The binder covers a mostly helical surface on an XRE family transcriptional regulator from the Terrabacteria group, where hydrophobic side chains lie among charged ones and a loop leads into a helix.

Target sequence: MAGKPQAEKAVERFPELGCFAVAVRRIVYEKGMTLDNAIKKSGISKSAWFAGMAGSGGKPSRLPSLASFFAIADGLGITPEELIAAMRKEAEVREKSNGERAENDE

The starting minibinder, 71 residues long: MSEERTFTRREIREMAEILVDLLGPMYEAIKEILEEKLDKRDDDEEAEYTVEEVDELWQEAFDEYLELEEQ

This is the structural model for those sequences.
């Protein structure tokens, strides 16, 4: 069983899982960090950072991966709880924006 | 030697337990599948795994969970 279709199924069920990369980038911006600084602080390589956010082996994924999730939270200087909350907030913002865009199209 | 982080088998359990607490009991099933895979590789609590190894096994466990849920 390849992982790509399963990742899509997971995001359909839990839309906040599709907001991991956006949440990470927003936190970097809000804290006034650069992405390179966050990666250095995480203690993992740049390659590992992006692989963890996208899944492994060139399979695109927006799911948090277990080890990368914790390393990335360290790099951001936040707790796992705060990172999950940021993901949930991004999902709410995306839902509101979709609703506003649908109204505008009418 | 400024190489990649590793996590011990014990640390992986602790991290997975935190995710279960934060994301809900559905992740308990995923955690159990992950731990079964780790135990098949090595039953040593101090065995070390790279970030890539942990995350690959985590994705496999997630995929297996989703398959079970469909049936």
């Amino acid at each position: 069983m390849a992982g790509k279709p399963q990742a899509e199924k997971a995001v359909e069920r839990f839309p906040e899982l599709g907001c991991f990369a956006v949440a990470v980038r927003r936190i970097v911006y809000e804290k006034g960090m650069t992405l390179d600084n966050a990666i250095k602080k995480s203690g993992i390589s740049k390659s590992a950072w992006f692989a963890g956010m996208a899944g492994s082996g060139g399979k695109p994924s927006r799911l948090p991966s277990l080890a990368s999730f914790f390393a990335i939270a360290d790099g951001l200087g936040i707790t796992p709880e705060e990172l999950i909350a940021a993901m949930r907030k991004e999902a709410e913002v995306r839902e509101k924006s979709n609703g506003e865009r649908a109204e505008n199209d009418e | 030697m400024s190489e990649e982080r590793t996590f011990t088998r014990r640390e992986i359990r602790e991290m997975a337990e935190i995710l279960v607490d934060l994301l809900g009991p559905m992740y308990e099933a995923i955690k159990e599948i992950l731990e079964e895979k780790l135990d098949k590789r090595d039953d040593d609590e101090e065995a070390e795994y790279t970030v890539e190894e942990v995350d690959e096994l985590w994705q496999e466990a997630f995929d297996e969970y989703l398959e079970l849920e469909e049936q």

All structures and binding effects here, however plausible, are computed rather than measured. Each candidate carries mutations in the binder and is compared with the parent sequence, the best design so far. Only improvements are carried forward.

What do Glu4→Asn, Lys37→Tyr and Glu46→Asp do to affinity?

Prediction: Nothing meaningful, and the parent sequence stays. None of these positions holds a steady contact before or after, although Asn4 grazes target Gly43.

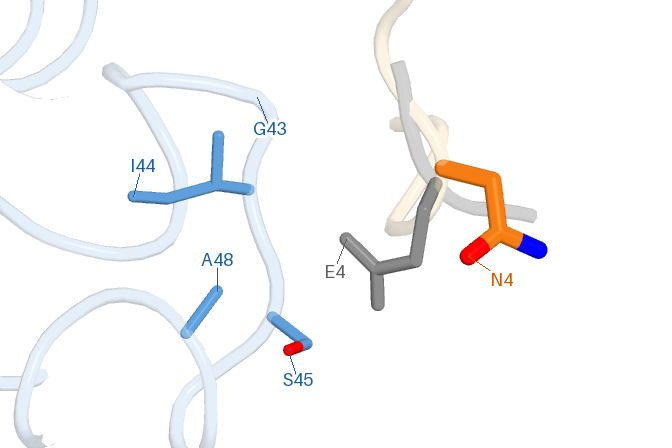
Glu4→Asn near target Gly43 and Ile44, with the old side chain gray, the new one orange and target residues blue. Here and below, any dashes link polar atoms that lie close in one sampled model; the text counts only contacts that most of the models share.

True or false: Leu23→Met, Gln59→Asp and Leu66→Phe weaken binding.

Prediction: False; binding strengthens, and this becomes the parent sequence. In helix 1, Met23 keeps leucine's contact with target Ile84 and also reaches Phe14, Glu16 and Leu17. In helix 3, Asp59 gains a hydrogen bond to target Ser65, while Phe66 extends from target Ala10 to Gln6 and Lys9. Both broader packing and the new bond may contribute.

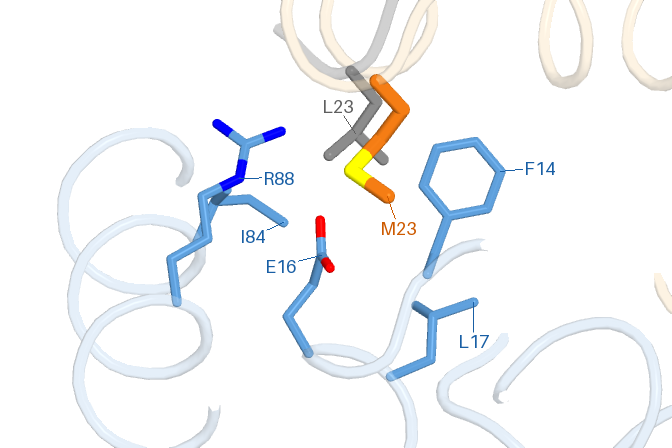
Leu23→Met among target Phe14, Glu16, Leu17 and Ile84.

Should Glu3→Gly, Met26→Glu and Tyr27→Trp go into affinity maturation?

Prediction: Yes; they seem to boost binding, and all join the parent sequence. In helix 2, Glu26 still touches target Phe14 and adds a salt bridge to Arg13. Trp27 lies against target Phe14 and Leu17, where tyrosine only brushed Leu17. Charge pairing and a larger ring plausibly help; Gly3 makes no lasting contact.

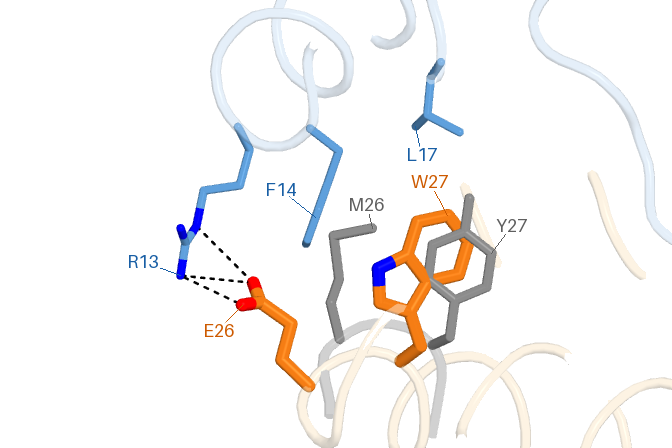
Met26→Glu and Tyr27→Trp beside target Arg13, Phe14 and Leu17.

Do Phe7→Val, Leu22→Val and Phe62→Leu weaken or strengthen the binder's grip?

Prediction: They weaken it. Val7, in the strand, loses target Ala67; Val22 loses target Pro80 and Glu81; and Leu62 loses target Ala10. The replacements remain hydrophobic but seem too small to span the same gaps.

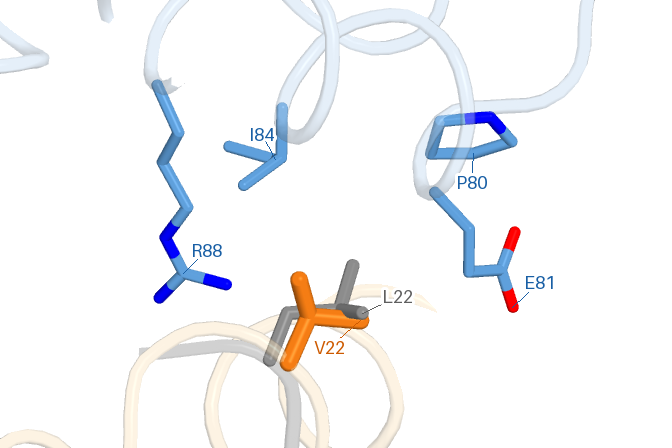
Leu22→Val near target Pro80, Glu81 and Ile84.

What happens to affinity with Phe7→Tyr, Asp55→Pro and Glu70→Asp?

Prediction: It falls sharply. Asp55, in helix 3, hydrogen-bonds to the backbone of target Leu66, Ala67 and Ser68, at the start of a helix, where exposed amides suit a carboxylate. Proline loses these bonds and may distort its own helix. That probably outweighs Tyr7's new hydrogen bonds, while Asp70 preserves the salt bridge to target Lys9.

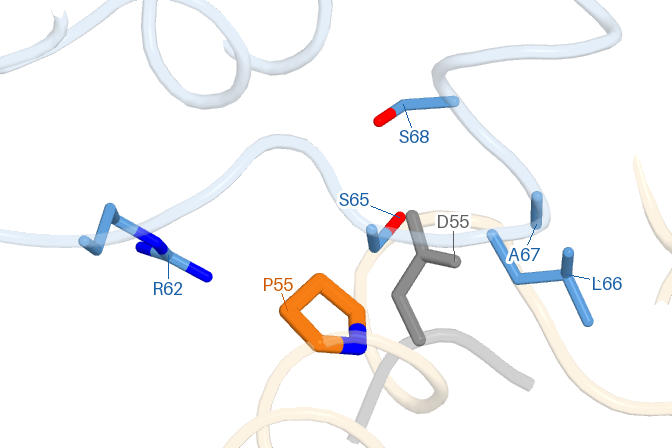
Asp55→Pro beside target Ser65, Leu66, Ala67 and Ser68.

True or false: Ile18→Gly, Met23→Tyr and Phe66→Ser make a weaker binder.

Prediction: True, much weaker, with no reliable placement on the target. In the parent sequence, Ile18 rests on target Phe70, and Met23 and Phe66 both meet target Phe14. Glycine and serine would remove hydrophobic bulk, and tyrosine may fit poorly where flexible methionine sat.

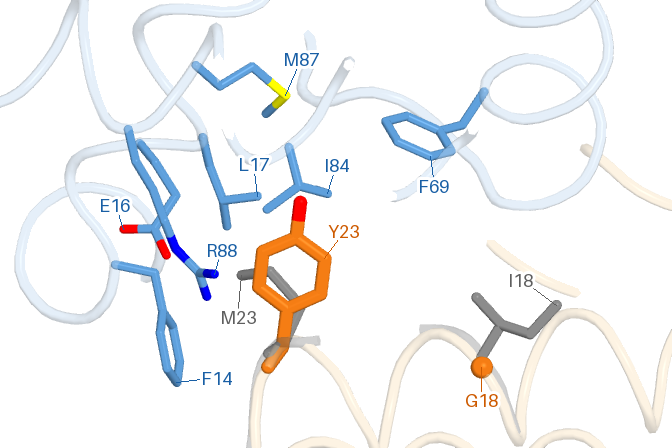
Met23→Tyr and Ile18→Gly, overlaid on the parent's pose, near target Phe14, Phe69 and Ile84.

Do Phe7→Val, Val51→Asp and Glu70→Tyr belong in affinity maturation?

Prediction: No; they seem to undermine binding severely, leaving the complex uncertain. Aspartate would put a charge where Val51 meets the nonpolar target residues Ile44 and Ala67. Tyr70 would forfeit the salt bridge to target Lys9, and Val7 has less reach than phenylalanine.

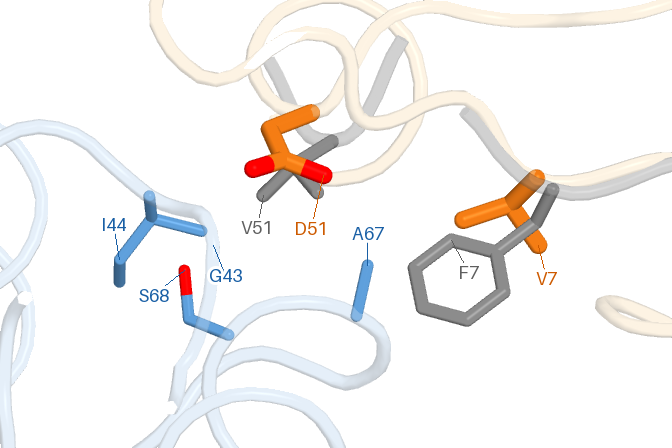
Val51→Asp and Phe7→Val, overlaid on the parent's pose, near target Ile44 and Ala67.

Is the grip tighter or looser with Phe7→Tyr, Met23→Leu and Asp59→Gln?

Prediction: Looser. Tyr7 retains contact with target Ala67, but Leu23 gives up target Phe14 and Glu16. Gln59 loses both the hydrogen bond to target Ser65 and a salt bridge to Arg62. These reversions suggest that Met23, Asp59 or both contributed to the earlier gain.

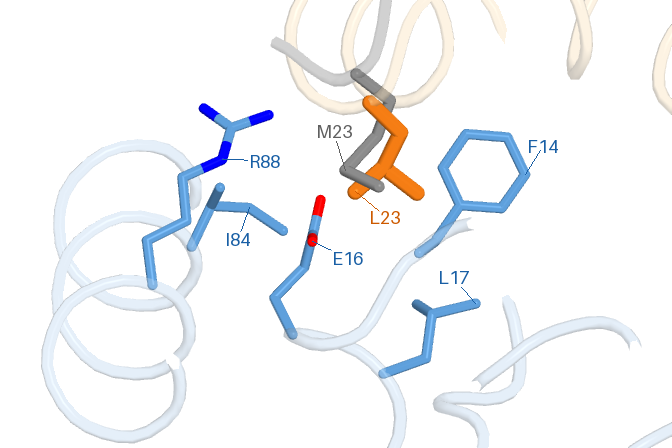
Met23→Leu among target Phe14, Glu16 and Ile84.

How do Arg5→Tyr, Met15→Ile and Leu22→Lys affect affinity?

Prediction: They lower it greatly, and no dependable bound arrangement emerges. Tyrosine cannot replace the salt bridge from the binder's loop residue Arg5 to target Asp74. The other mutations may disturb Met15's fit against target Leu66 and Phe70, and Leu22's against target Pro80 and Ile84.

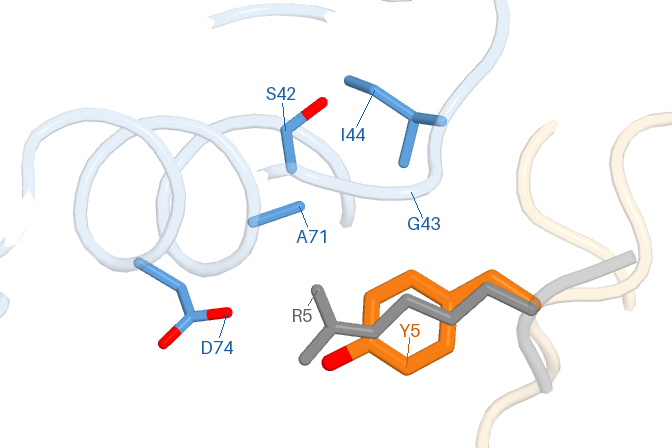
Arg5→Tyr near target Ser42, Ala71 and Asp74.

True or false: Asp55→His, Trp58→Phe and Asp63→Gln reduce binding.

Prediction: True, by a wide margin. Phe58 and Gln63 keep their predecessors' partners. His55 bonds to target Arg62 and Leu63 but abandons the backbone at the start of the target helix, which seems the likeliest cost.

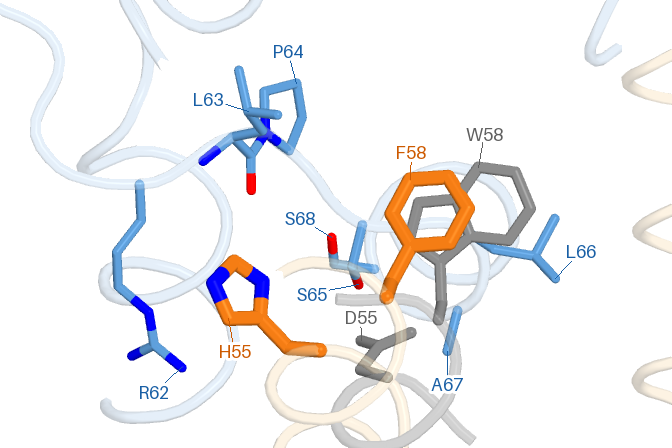
Asp55→His and Trp58→Phe along target Arg62 through Ser68.

Are Glu26→Gln, Val51→His and Asp55→Ser worth taking into affinity maturation?

Prediction: No; they seem to impair binding. Neutral Gln26 loses the salt bridge to target Arg13, and Ser55 trades aspartate's network for a hydrogen bond to target Ser65. His51 adds a bond to target Ser68, apparently without making up the difference.

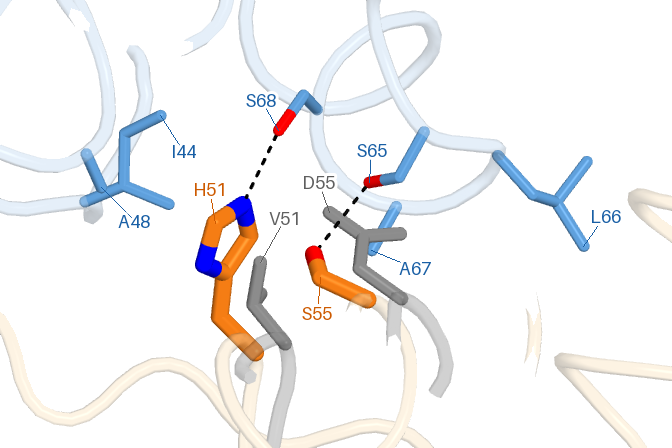
Asp55→Ser and Val51→His near target Ile44, Ser65 and Ser68.

Do Glu26→Asn, Trp58→Tyr and Phe66→Tyr loosen or tighten the grip?

Prediction: They loosen it greatly. Asn26 loses the charge pairing with target Arg13, and Tyr66 exchanges target Phe14 for Lys9. Tyr58 still meets target Ser65 and Leu66 with a smaller ring. With new contacts appearing elsewhere, these changes only partly explain so large a drop.

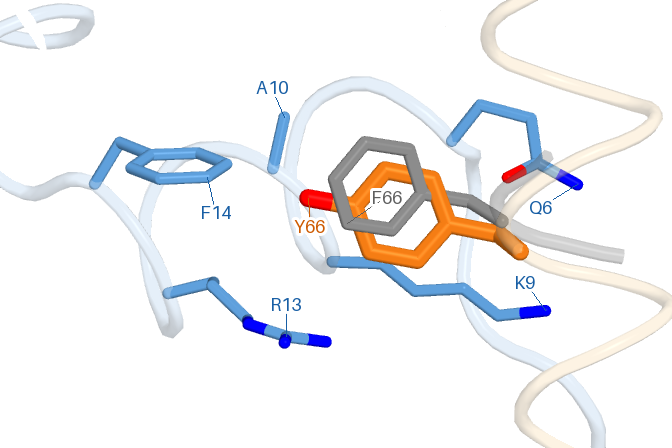
Phe66→Tyr beside target Lys9, Ala10 and Phe14.

What do Asp55→Trp, Phe66→Leu and Glu70→Asp do to affinity?

Prediction: They cut it steeply. Trp55 spreads over a broad patch but loses the bonds to target Leu66, Ala67 and Ser68. Binder Leu66 no longer reaches target Phe14, and although Asp70 keeps its salt bridge, Glu26 loses its own. Wider contact appears to be a poor substitute for matched polar groups.

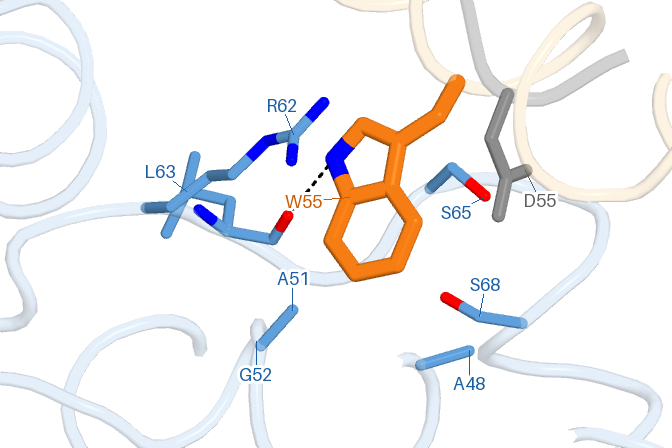
Asp55→Trp among target Ala48, Arg62, Ser65 and Ser68.

True or false: Glu26→Ile, Asp55→Ser and Trp58→Ser weaken the binder.

Prediction: True, drastically, and its position becomes uncertain. The likely losses are the salt bridge to target Arg13, aspartate's bonds to the target backbone, and tryptophan's cover over target Ser65 and Leu66.

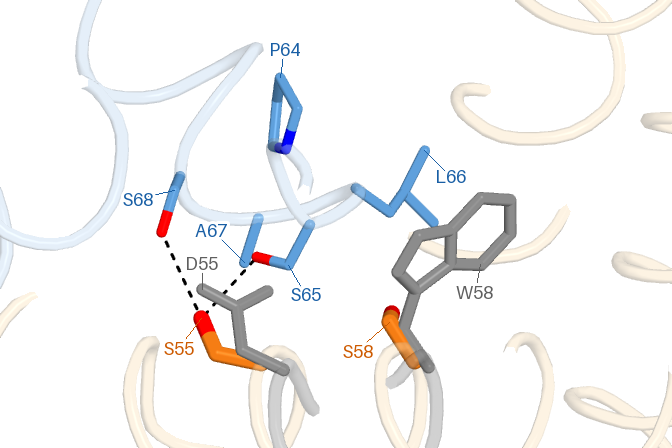
Asp55→Ser and Trp58→Ser along target Pro64 through Ser68.

Should affinity maturation include Leu22→Asn, Met23→Ser and Trp58→Asn?

Prediction: No; binding seems to suffer badly. Asn22 loses target Pro80, Ser23 leaves target Phe14 and Ile84, and Asn58 only skims the surface. Ser23 gains hydrogen bonds, but small polar groups probably cannot replace the lost hydrophobic packing.

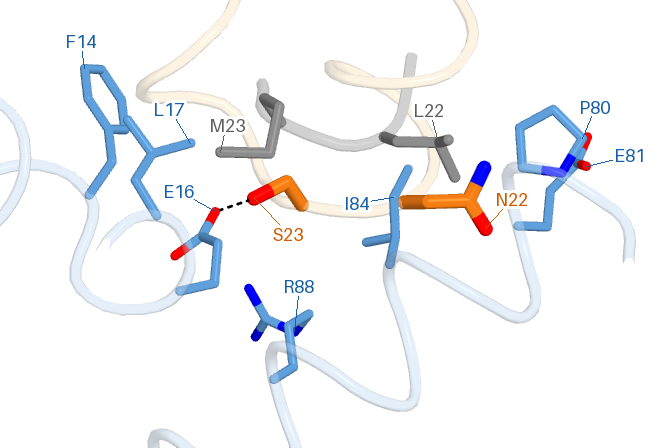
Leu22→Asn and Met23→Ser near target Phe14, Glu16, Pro80 and Ile84.

Does the grip strengthen or weaken with Phe7→Val, Val51→Leu and Val54→Lys?

Prediction: It weakens greatly, with no trustworthy model of the complex. The original side chains all touch target Ala67. Reshaping this snug nonpolar cluster and adding a charge may disrupt it.

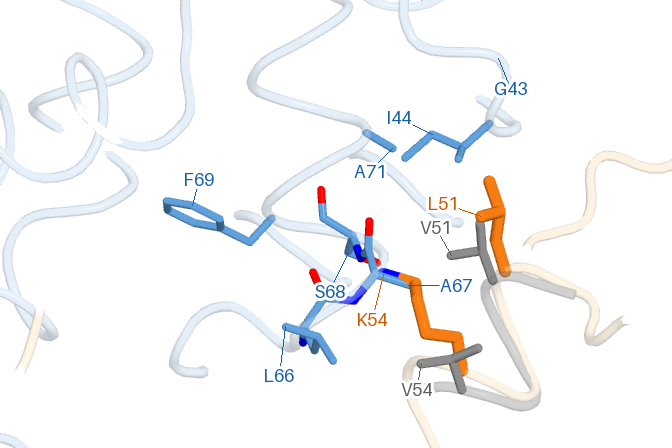
Val51→Leu and Val54→Lys, overlaid on the parent's pose, near target Ile44, Leu66 and Ala67.

How does affinity respond to Ala16→Leu, Glu26→Met and Phe66→Ile?

Prediction: It drops. Leu16 settles against target Leu66, but binder Leu19 loses that contact. Met26 touches target Arg13 without pairing with its charge, and Ile66 leaves target Ala10 and Phe14 for Lys9. Any of these losses could contribute.

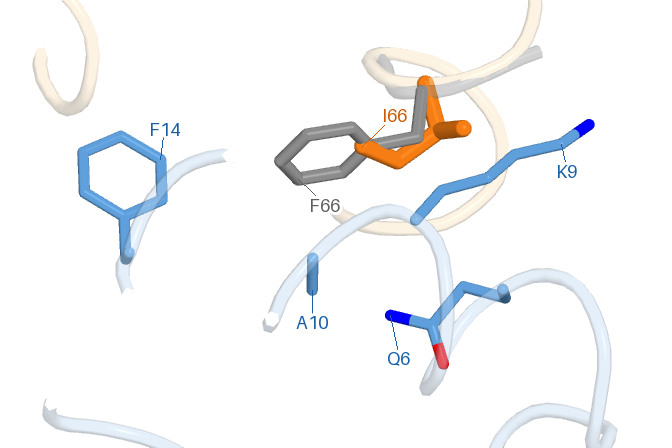
Phe66→Ile beside target Lys9, Ala10 and Phe14.

True or false: Met1→Ser, Val54→Ile and Tyr65→Phe make a weaker binder.

Prediction: False; it becomes stronger, and the mutations are kept. Ile54 touches target Ala67 as valine did, and binder positions 1 and 65 have no steady contact before or after. Isoleucine may fill space better, but the contacts do not explain the gain.

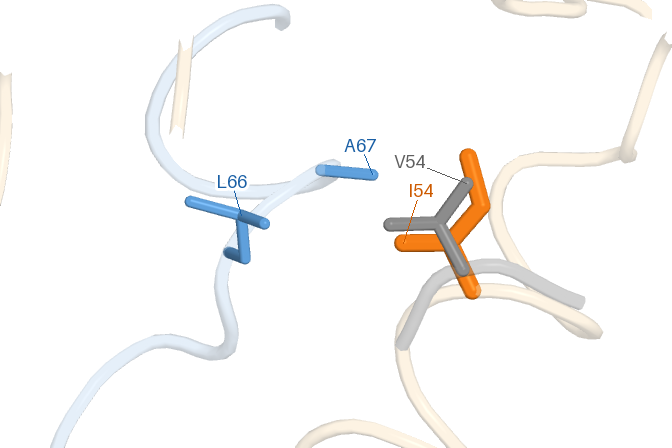
Val54→Ile beside target Leu66 and Ala67.

This candidate is the best overall, predicted to bind far better than the starting design. It carries Met1→Ser, Glu3→Gly, Leu23→Met, Met26→Glu, Tyr27→Trp, Val54→Ile, Gln59→Asp, Tyr65→Phe and Leu66→Phe.

Final sequence: SSGERTFTRREIREMAEILVDLMGPEWEAIKEILEEKLDKRDDDEEAEYTVEEIDELWDEAFDEFFELEEQ

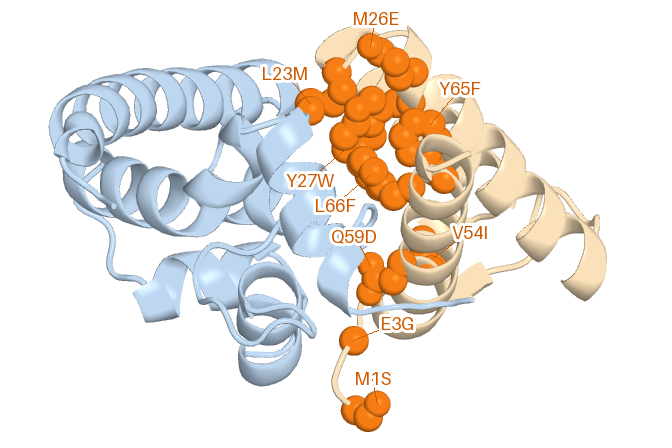
The final complex, with the target pale blue, the binder pale orange and side chains that differ from the start as orange spheres.

Because the mutations came in groups, preferences at single positions are inferences. The predictions favor aspartate at binder position 55, bonded to the backbone of target Leu66 through Ser68; every candidate replacing it fares worse. They also favor Asp59 beside target Ser65, and complementary charges: binder Arg5, Glu26 and Glu70 facing target Asp74, Arg13 and Lys9, respectively.

For packing, they favor flexible Met23 and aromatic Trp27 and Phe66 around target Phe14, with nonpolar Phe7, Val51 and Ile54 around target Ala67. Binder Met15, Ile18, Leu22, Trp58 and Phe62 supply further hydrophobic cover. The changes to avoid are shrinking these side chains, putting charges into the nonpolar clusters, neutralizing the salt bridges, and trading Asp55's hydrogen bonds for bulk.